The starting design is a nanobody of 115 residues that sits against a largely helical face of the bacterial ribonuclease VapC. All structures and outcomes described here are computed, and none has been checked by experiment.

Target sequence: MNVVDSSAWLEYFANDSNASFLARAIERTEKLLVPSLVVYEVFKRVLQQRDEGHALQAVAVMQQGTVVDLDARLALLAARISLERKLPMADSVFLATARVYGATVWTQDADFKDLPGVQFRRHTP

Starting nanobody sequence: QLQLVESGGGLVQAGGSMRLSCAASRNVRFLITGWHRQAPGKQRELVAKIEVLRTDYADSVKGRFTISRDNTKNTVYLQMNSLKVEDTAVYYCAAGYLYSMGEYWGQGTQVTVSS

Co-folded model of the target and the binder:
């Protein structure tokens, strides 16, 4: 199972330097988990950068994976992770989701680069 | 890396029908895919595009052409009905990401409509 953070989704949608790397997770929808908070972050960012039509298209692509809602179990784990790793709420919910489902993290965020099994690529302009 | 290969073009009489196919080397259901055409001496123009939620058509083909996608075959189709001589062009399959339209192109297939 794979989980992709919001900046990586935006990289994919822009077909930026890491898009083909990220496609290996995003386009295998049978193995793709999508935290609902990542849906929120991507929708909001695309809505800001373009319009609602583009934002809904982005969400439609994301929803081809399995959307994972933030429930109480994930919330408690995310809170512990946030304190332990000094991560913001959104990052901690993302990592908690990956941990609960045993999912591989796909990210451009250096805060995650040292996680066991992480698929990390730094964005290069 | 995404490769697109068009097929189904050829000669057809005005008023006739033709279906173009675009085989993709991998699944394109996450991309914006579509068809452009270029007539001799003209600029390339969008004919039709298909997204996850919607389709869009050039005014000149609306009601006559239908774009569709079969994700199990990684194939995009253009059904062209009521063909006119002015539909004569090379038809190109294109695909792109949300912010990037027309990033990948096929080699094109000739459609010739005779009167």
């Amino acid at each position: 199972m794979n989980v992709v953070d919001s900046s990586a989704w935006l990289e994919y949608f822009a077909n930026d330097s890491n898009a083909s790397f990220l496609a290996r997770a995003i386009e295998r929808t049978e193995k793709l988990l999508v935290p609902s908070l990542v849906v929120y972050e991507v929708f909001k960012r695309v809505l800001q950068q373009r319009d609602e039509g583009h934002a809904l298209q982005a969400v439609a692509v994301m929803q081809q994976g399995t959307v994972v809602d933030l429930d109480a179990r994930l919330a408690l784990l995310a809170a512990r992770i946030s304190l332990e790793r000094k991560l913001p709420m959104a990052d901690s919910v993302f990592l908690a989701t990956a941990r609960v489902y045993g999912a591989t993290v796909w990210t451009q965020d250096a805060d995650f680069k040292d996680l066991p099994g992480v698929q990390f690529r730094r964005h290069t302009p | 890396q995404l490769q697109l290969v068009e097929s189904g073009g050829g000669l057809v009489q005005a008023g006739g029908s033709m279906r173009l196919s675009c085989a993709a080397s991998r699944n394109v259901r996450f991309l914006i895919t579509g068809w452009h055409r270029q007539a001799p001496g003209k600029q390339r123009e969008l004919v039709a595009k298909i997204e996850v939620l919607r389709t869009d058509y050039a005014d000149s083909v609306k009601g006559r052409f239908t774009i569709s996608r079969d994700n199990t075959k990684n194939t995009v189709y253009l059904q062209m009905n009521s063909l006119k001589v002015e539909d004569t062009a090379v038809y190109y399959c294109a695909a792109g990401y949300l912010y990037s339209m027309g990033e990948y192109w096929g080699q094109g297939t000739q459609v010739t409509v005779s009167s």

All three binding loops (CDRs) take part. In CDR1, Arg26, Arg29 and Phe30 meet a polar patch formed by target Glu27, Thr29 and Gln64. In CDR2, Val52 and Leu53 rest on the target helix bearing Gln57 and Ala60. In CDR3, Tyr97, Leu98 and Tyr99 gather around target Phe13.

The first candidate changes Tyr99 to Trp and scores below the starting design, which remains the baseline. The tyrosine lies against target Ala14, Val46 and Arg50, hydrogen-bonds to Gln49 and pairs its backbone with that of Phe13. With tryptophan the nanobody has no reliable placement, possibly because the larger ring does not fit.

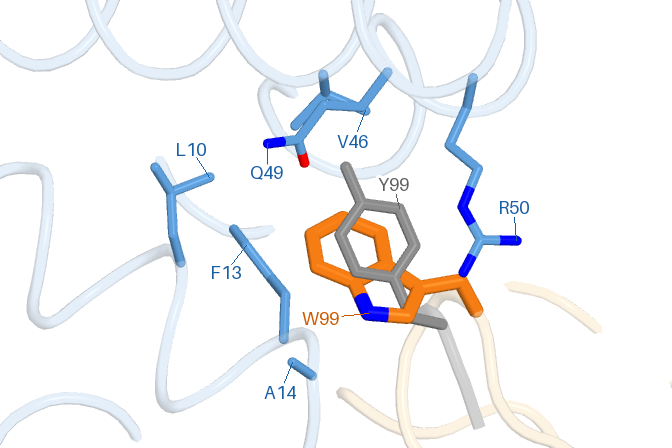
Tyr99 to Trp, with the old side chain in gray, the new one in orange and target residues, including Phe13, Val46 and Gln49, in blue. Only one of the repeated predictions is pictured each time, with dashes for its possible hydrogen bonds; some don't hold up in repeat predictions, and the text doesn't count them.

Replacing Thr33 with Val in CDR1 is predicted to improve binding greatly. Neither residue keeps a steady contact with the target, so the effect is probably indirect, perhaps through the seating of the loop. Binder Ile32 now meets target Gln57 and Arg29 adds a backbone hydrogen bond with target Gln64, while Phe30 leaves target Val61. Val33 is carried forward.

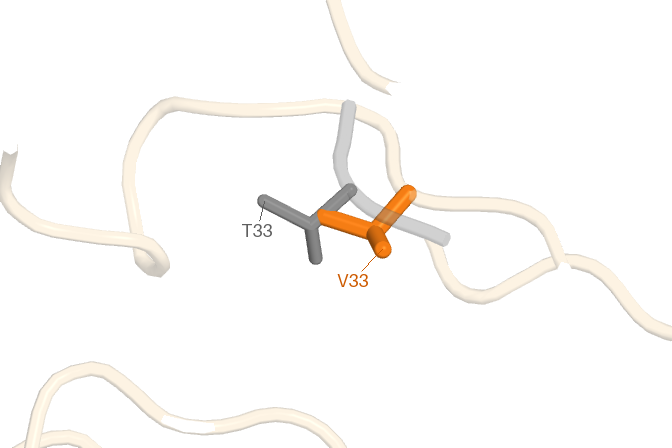
Thr33 to Val, with no target residue near enough to be drawn.

On this baseline, Arg29 to Leu ranks far lower. The arginine hydrogen-bonds to target Thr29 and Gln64, whereas the leucine candidate finds no dependable position. A hydrocarbon side chain cannot form such bonds and seems a poor match for this polar patch.

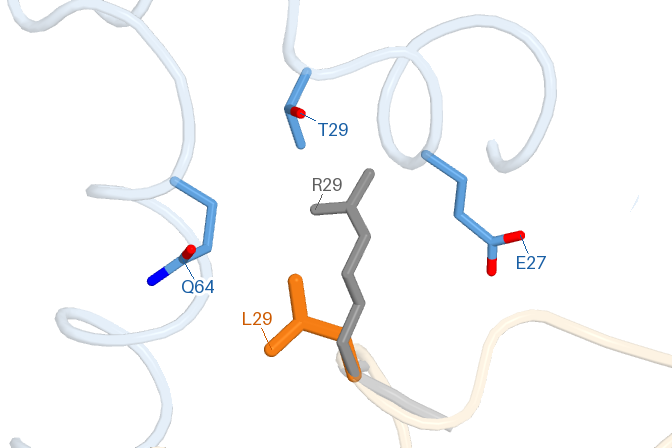
Arg29 to Leu beside target Glu27, Thr29 and Gln64.

The CDR2 replacement Val52 to Gln is expected to give a weaker binder. Glutamine keeps the backbone hydrogen bond to target Gln57, but its packing shifts from Gln57 and Ala60 to Ala60 and Val61. Although binder Leu53 gains contact with target Leu56, the longer, polar side chain appears to suit this helix less well than compact valine.

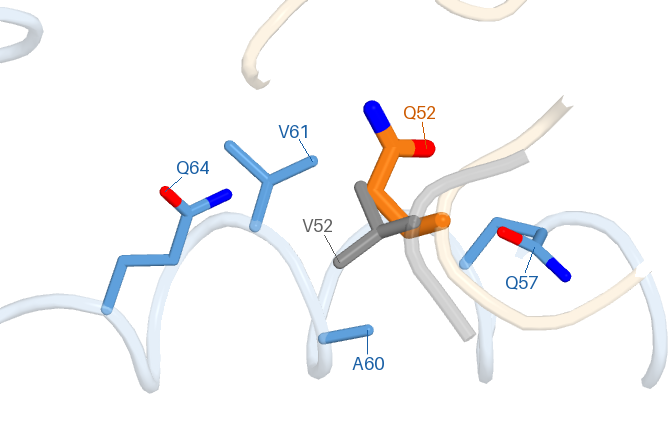
Val52 to Gln with target Gln57, Ala60, Val61 and Gln64.

Changing Leu98 to Gln in CDR3 is predicted to be very damaging. Leucine occupies a largely nonpolar site lined by target Phe13, Val46, His54, Gln57 and Ala58. No trustworthy complex emerges with glutamine, plausibly because burying an amide there is costly.

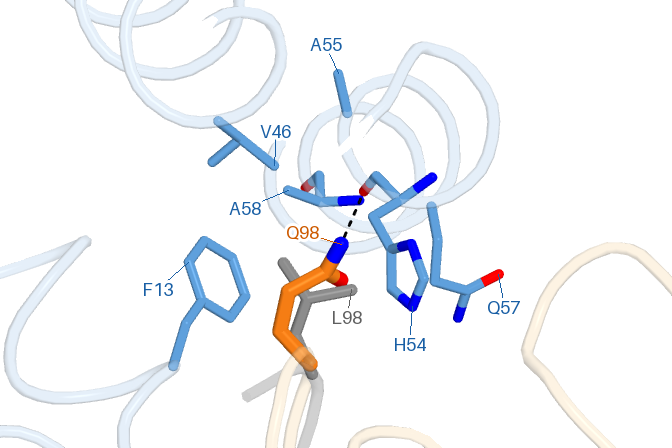
Leu98 to Gln among target Phe13, Val46, His54, Gln57 and Ala58.

With Asn27 changed to Arg in CDR1, the candidate scores below the baseline. Asparagine only grazes target Glu27, while arginine forms a hydrogen bond to that residue's backbone. The contacts do not explain the decline.

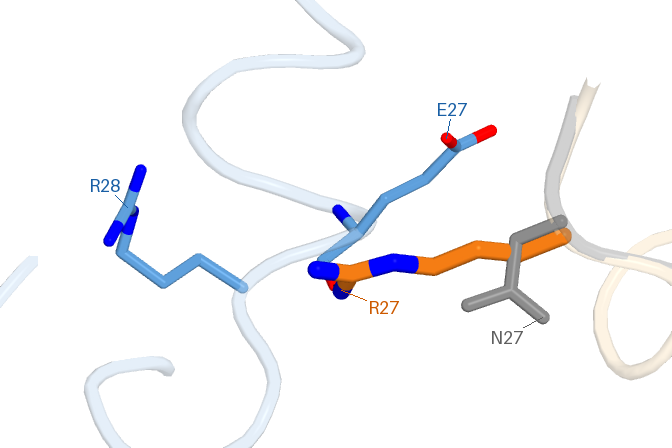
Binder Asn27 to Arg next to target Glu27 and Arg28.

Phe30 to Asn, in the same loop, is predicted to impair binding severely. The phenyl ring spreads across target Glu27, Thr29 and Gln64, and with asparagine the binding mode becomes uncertain. Even polar residues offer carbon surface for packing, which a small amide probably covers poorly.

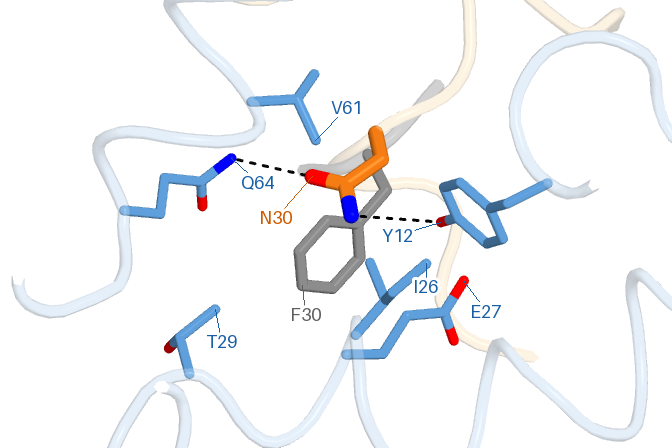
Phe30 to Asn with nearby target residues, including Glu27, Thr29 and Gln64.

A candidate carrying Tyr99 to Met ranks lower than the baseline. Methionine preserves the backbone bond with target Phe13 and reaches Leu10, but gives up the Gln49 hydrogen bond and the Arg50 contact. Elsewhere, binder Phe30 gains target Tyr12 and Val61, and binder Glu51 bonds to target Gln57, yet Arg29 loses its bonds to target Thr29 and Gln64. The polar losses may outweigh the gains.

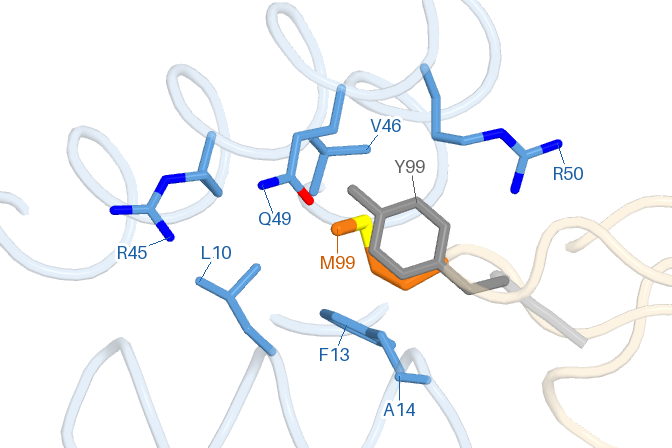
Tyr99 to Met amid target Leu10, Phe13, Val46, Gln49 and Arg50.

Val52 to Leu is predicted to impair binding. Leucine contacts target Ala60, Val61 and Gln64 but loses both the packing and the backbone bond at Gln57. Binder Phe30 regains target Val61, while Arg26 loses its salt bridge to target Glu27 and Arg29 loses some of its hydrogen bonding. Since glutamine also ranks lower here, size or shape is a likelier problem than polarity.

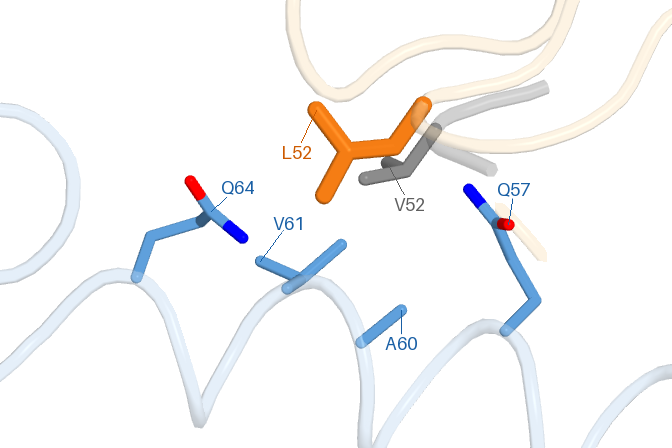
Val52 to Leu facing target Gln57, Ala60, Val61 and Gln64.

Exchanging Arg29 for His is expected to yield a far weaker binder. The arginine's bonds to target Thr29 and Gln64 give way to a poorly defined complex. Histidine can form hydrogen bonds but is shorter and mostly neutral, so this result and the leucine one suggest that reach or charge matters.

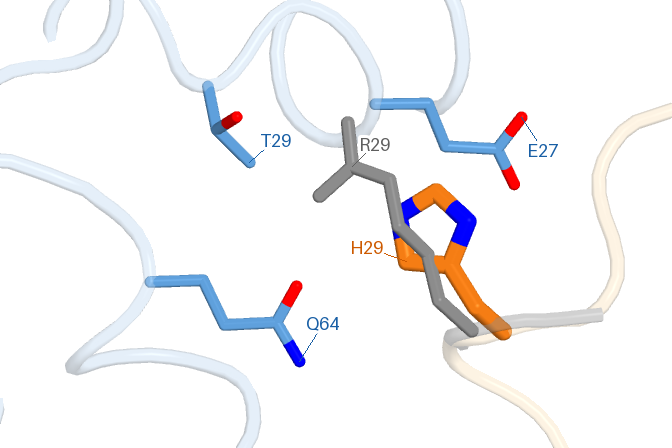
Arg29 to His near target Glu27, Thr29 and Gln64.

The replacement Tyr99 to Ile scores far below the baseline. Tyrosine spans target Phe13, Ala14, Val46, Gln49 and Arg50, whereas the isoleucine candidate cannot be placed with any certainty. A short, branched side chain may be unable to follow the ring's path, which flexible methionine partly manages.

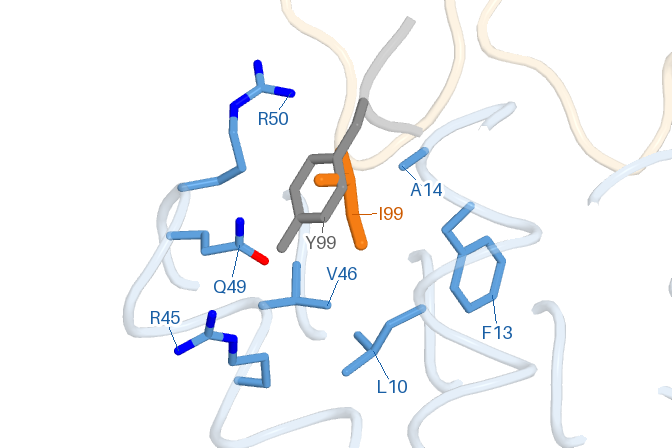
Tyr99 to Ile with target Phe13, Ala14, Val46, Gln49 and Arg50.

Leu98 to Ala is predicted to be advantageous. Alanine retains contact with target Phe13 and Ala58 while releasing Val46, His54 and Gln57. Binder Tyr99 now reaches target Leu10, although Arg29 loses its backbone bond with target Gln64. A methyl group may let CDR3 settle more comfortably without the polarity that glutamine brings. Ala98 joins Val33 in the baseline.

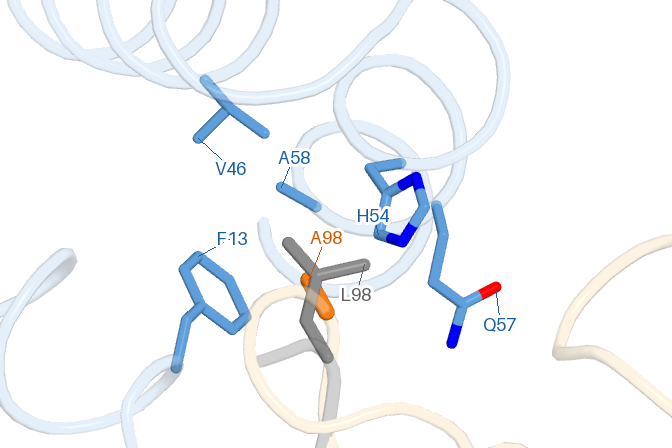
Leu98 to Ala beside target Phe13, Val46, His54, Gln57 and Ala58.

At the neighboring position, Tyr97 to Asn ranks much lower. The tyrosine rests against target Tyr12, Phe13 and Asn15, and no well-defined arrangement is found with asparagine. This partly aromatic patch seems to favor the broad surface of a ring.

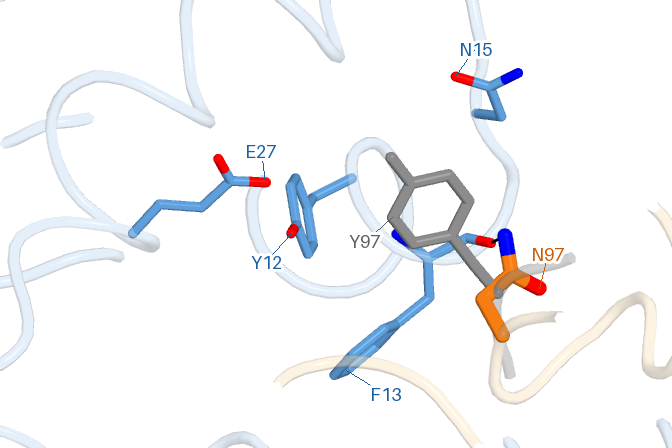
Tyr97 to Asn with target Tyr12, Phe13, Asn15 and Glu27.

Phe30 to Asn, now made on the baseline containing Ala98, is again predicted to be very damaging. The ring's contacts with target Glu27, Thr29 and Gln64 are removed and the placement becomes unreliable. The CDR3 change apparently does not lessen the dependence on Phe30.

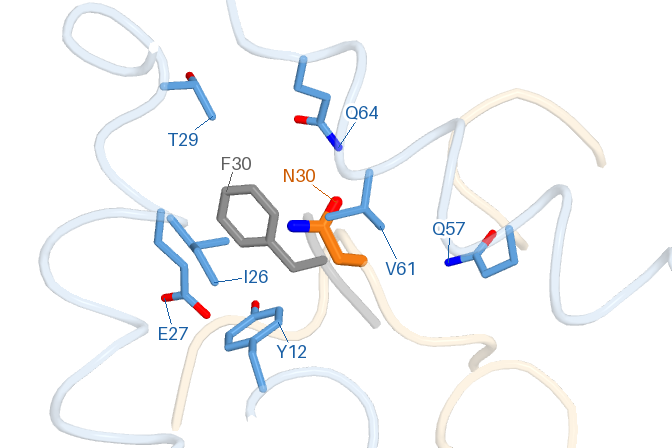
Phe30 to Asn, with the variant laid onto the earlier design's pose near target Glu27, Thr29 and Gln64.

Changing Met101 to Lys in CDR3 gives a candidate that scores far above the baseline. Neither side chain touches the target consistently. Binder Arg29 recovers its backbone bond with target Gln64 and Ala98 meets target Gln57, while Phe30 loses contact with target Gln64. These shifts do not clearly explain so large a gain, though lysine may suit a solvent-facing position better. Lys101 is retained.

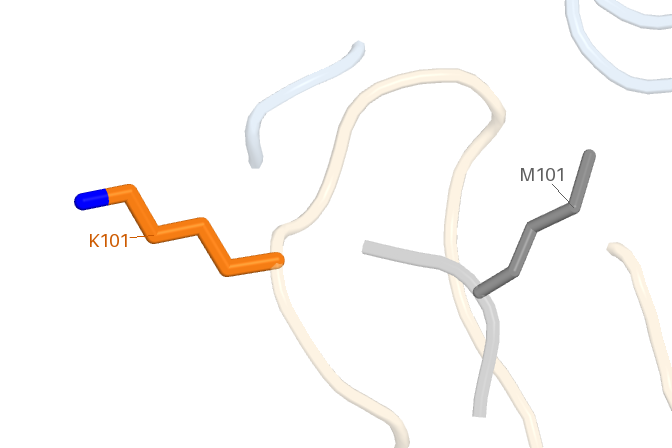
Met101 to Lys, with the old binder laid onto the new pose and no target residue close enough to be drawn.

Ile32 to Leu in CDR1 is expected to make a weaker binder, leaving the baseline unchanged. Both isomers lie against target Gln57, so the contacts offer no explanation. Branching close to the backbone may support the loop better.

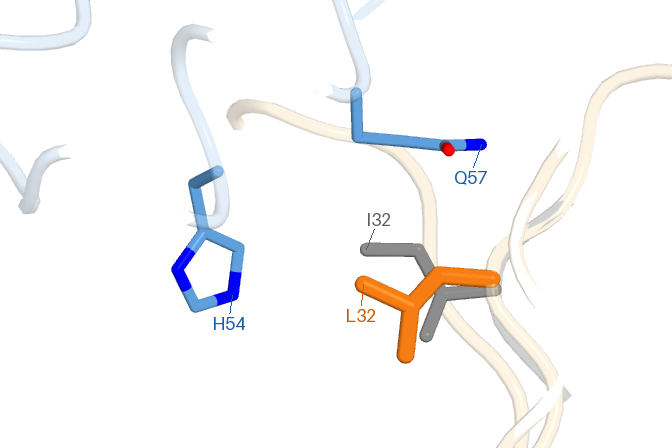
Ile32 to Leu alongside target His54 and Gln57.

The best design overall combines Thr33 to Val, Leu98 to Ala and Met101 to Lys. It ranks far higher than the starting design, and its interface is predicted with confidence.

Final nanobody sequence: QLQLVESGGGLVQAGGSMRLSCAASRNVRFLIVGWHRQAPGKQRELVAKIEVLRTDYADSVKGRFTISRDNTKNTVYLQMNSLKVEDTAVYYCAAGYAYSKGEYWGQGTQVTVSS

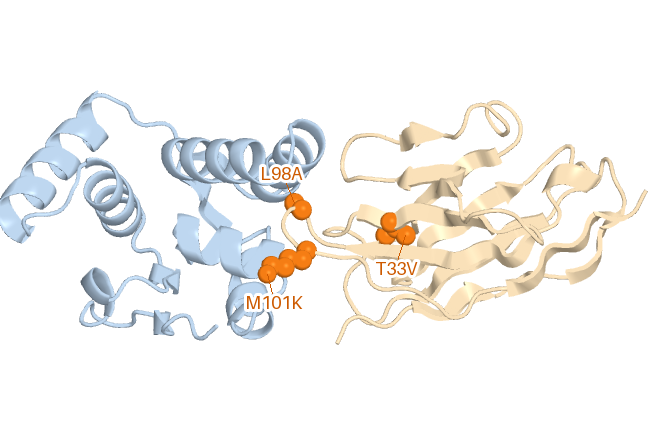
The whole final complex, with the target in pale blue, the binder in pale orange and the side chains that differ from the start as orange spheres.

Against this target, the predictions favor a CDR3 built around target Phe13. Binder Tyr97 supplies an aromatic face, position 98 does best with a small nonpolar side chain, and Tyr99 extends across target Leu10, Val46, Gln49 and Arg50. The backbones of binder Tyr99 and Ser100 both hydrogen-bond to that of target Phe13. In CDR1, the predictions favor the long, hydrogen-bonding Arg29 toward target Thr29 and Gln64, and the ring of Phe30 over target Glu27 and Thr29. Beside target Gln57 they prefer the beta-branched Ile32 and Val52, and away from direct contact they prefer Val33 and Lys101.

The largest predicted penalties come from trading binder Arg29 for leucine or histidine, placing an amide at position 30, 97 or 98, or putting isoleucine at 99. The predictions also advise against tryptophan or methionine at 99, longer side chains at 52, arginine at 27 and leucine at 32.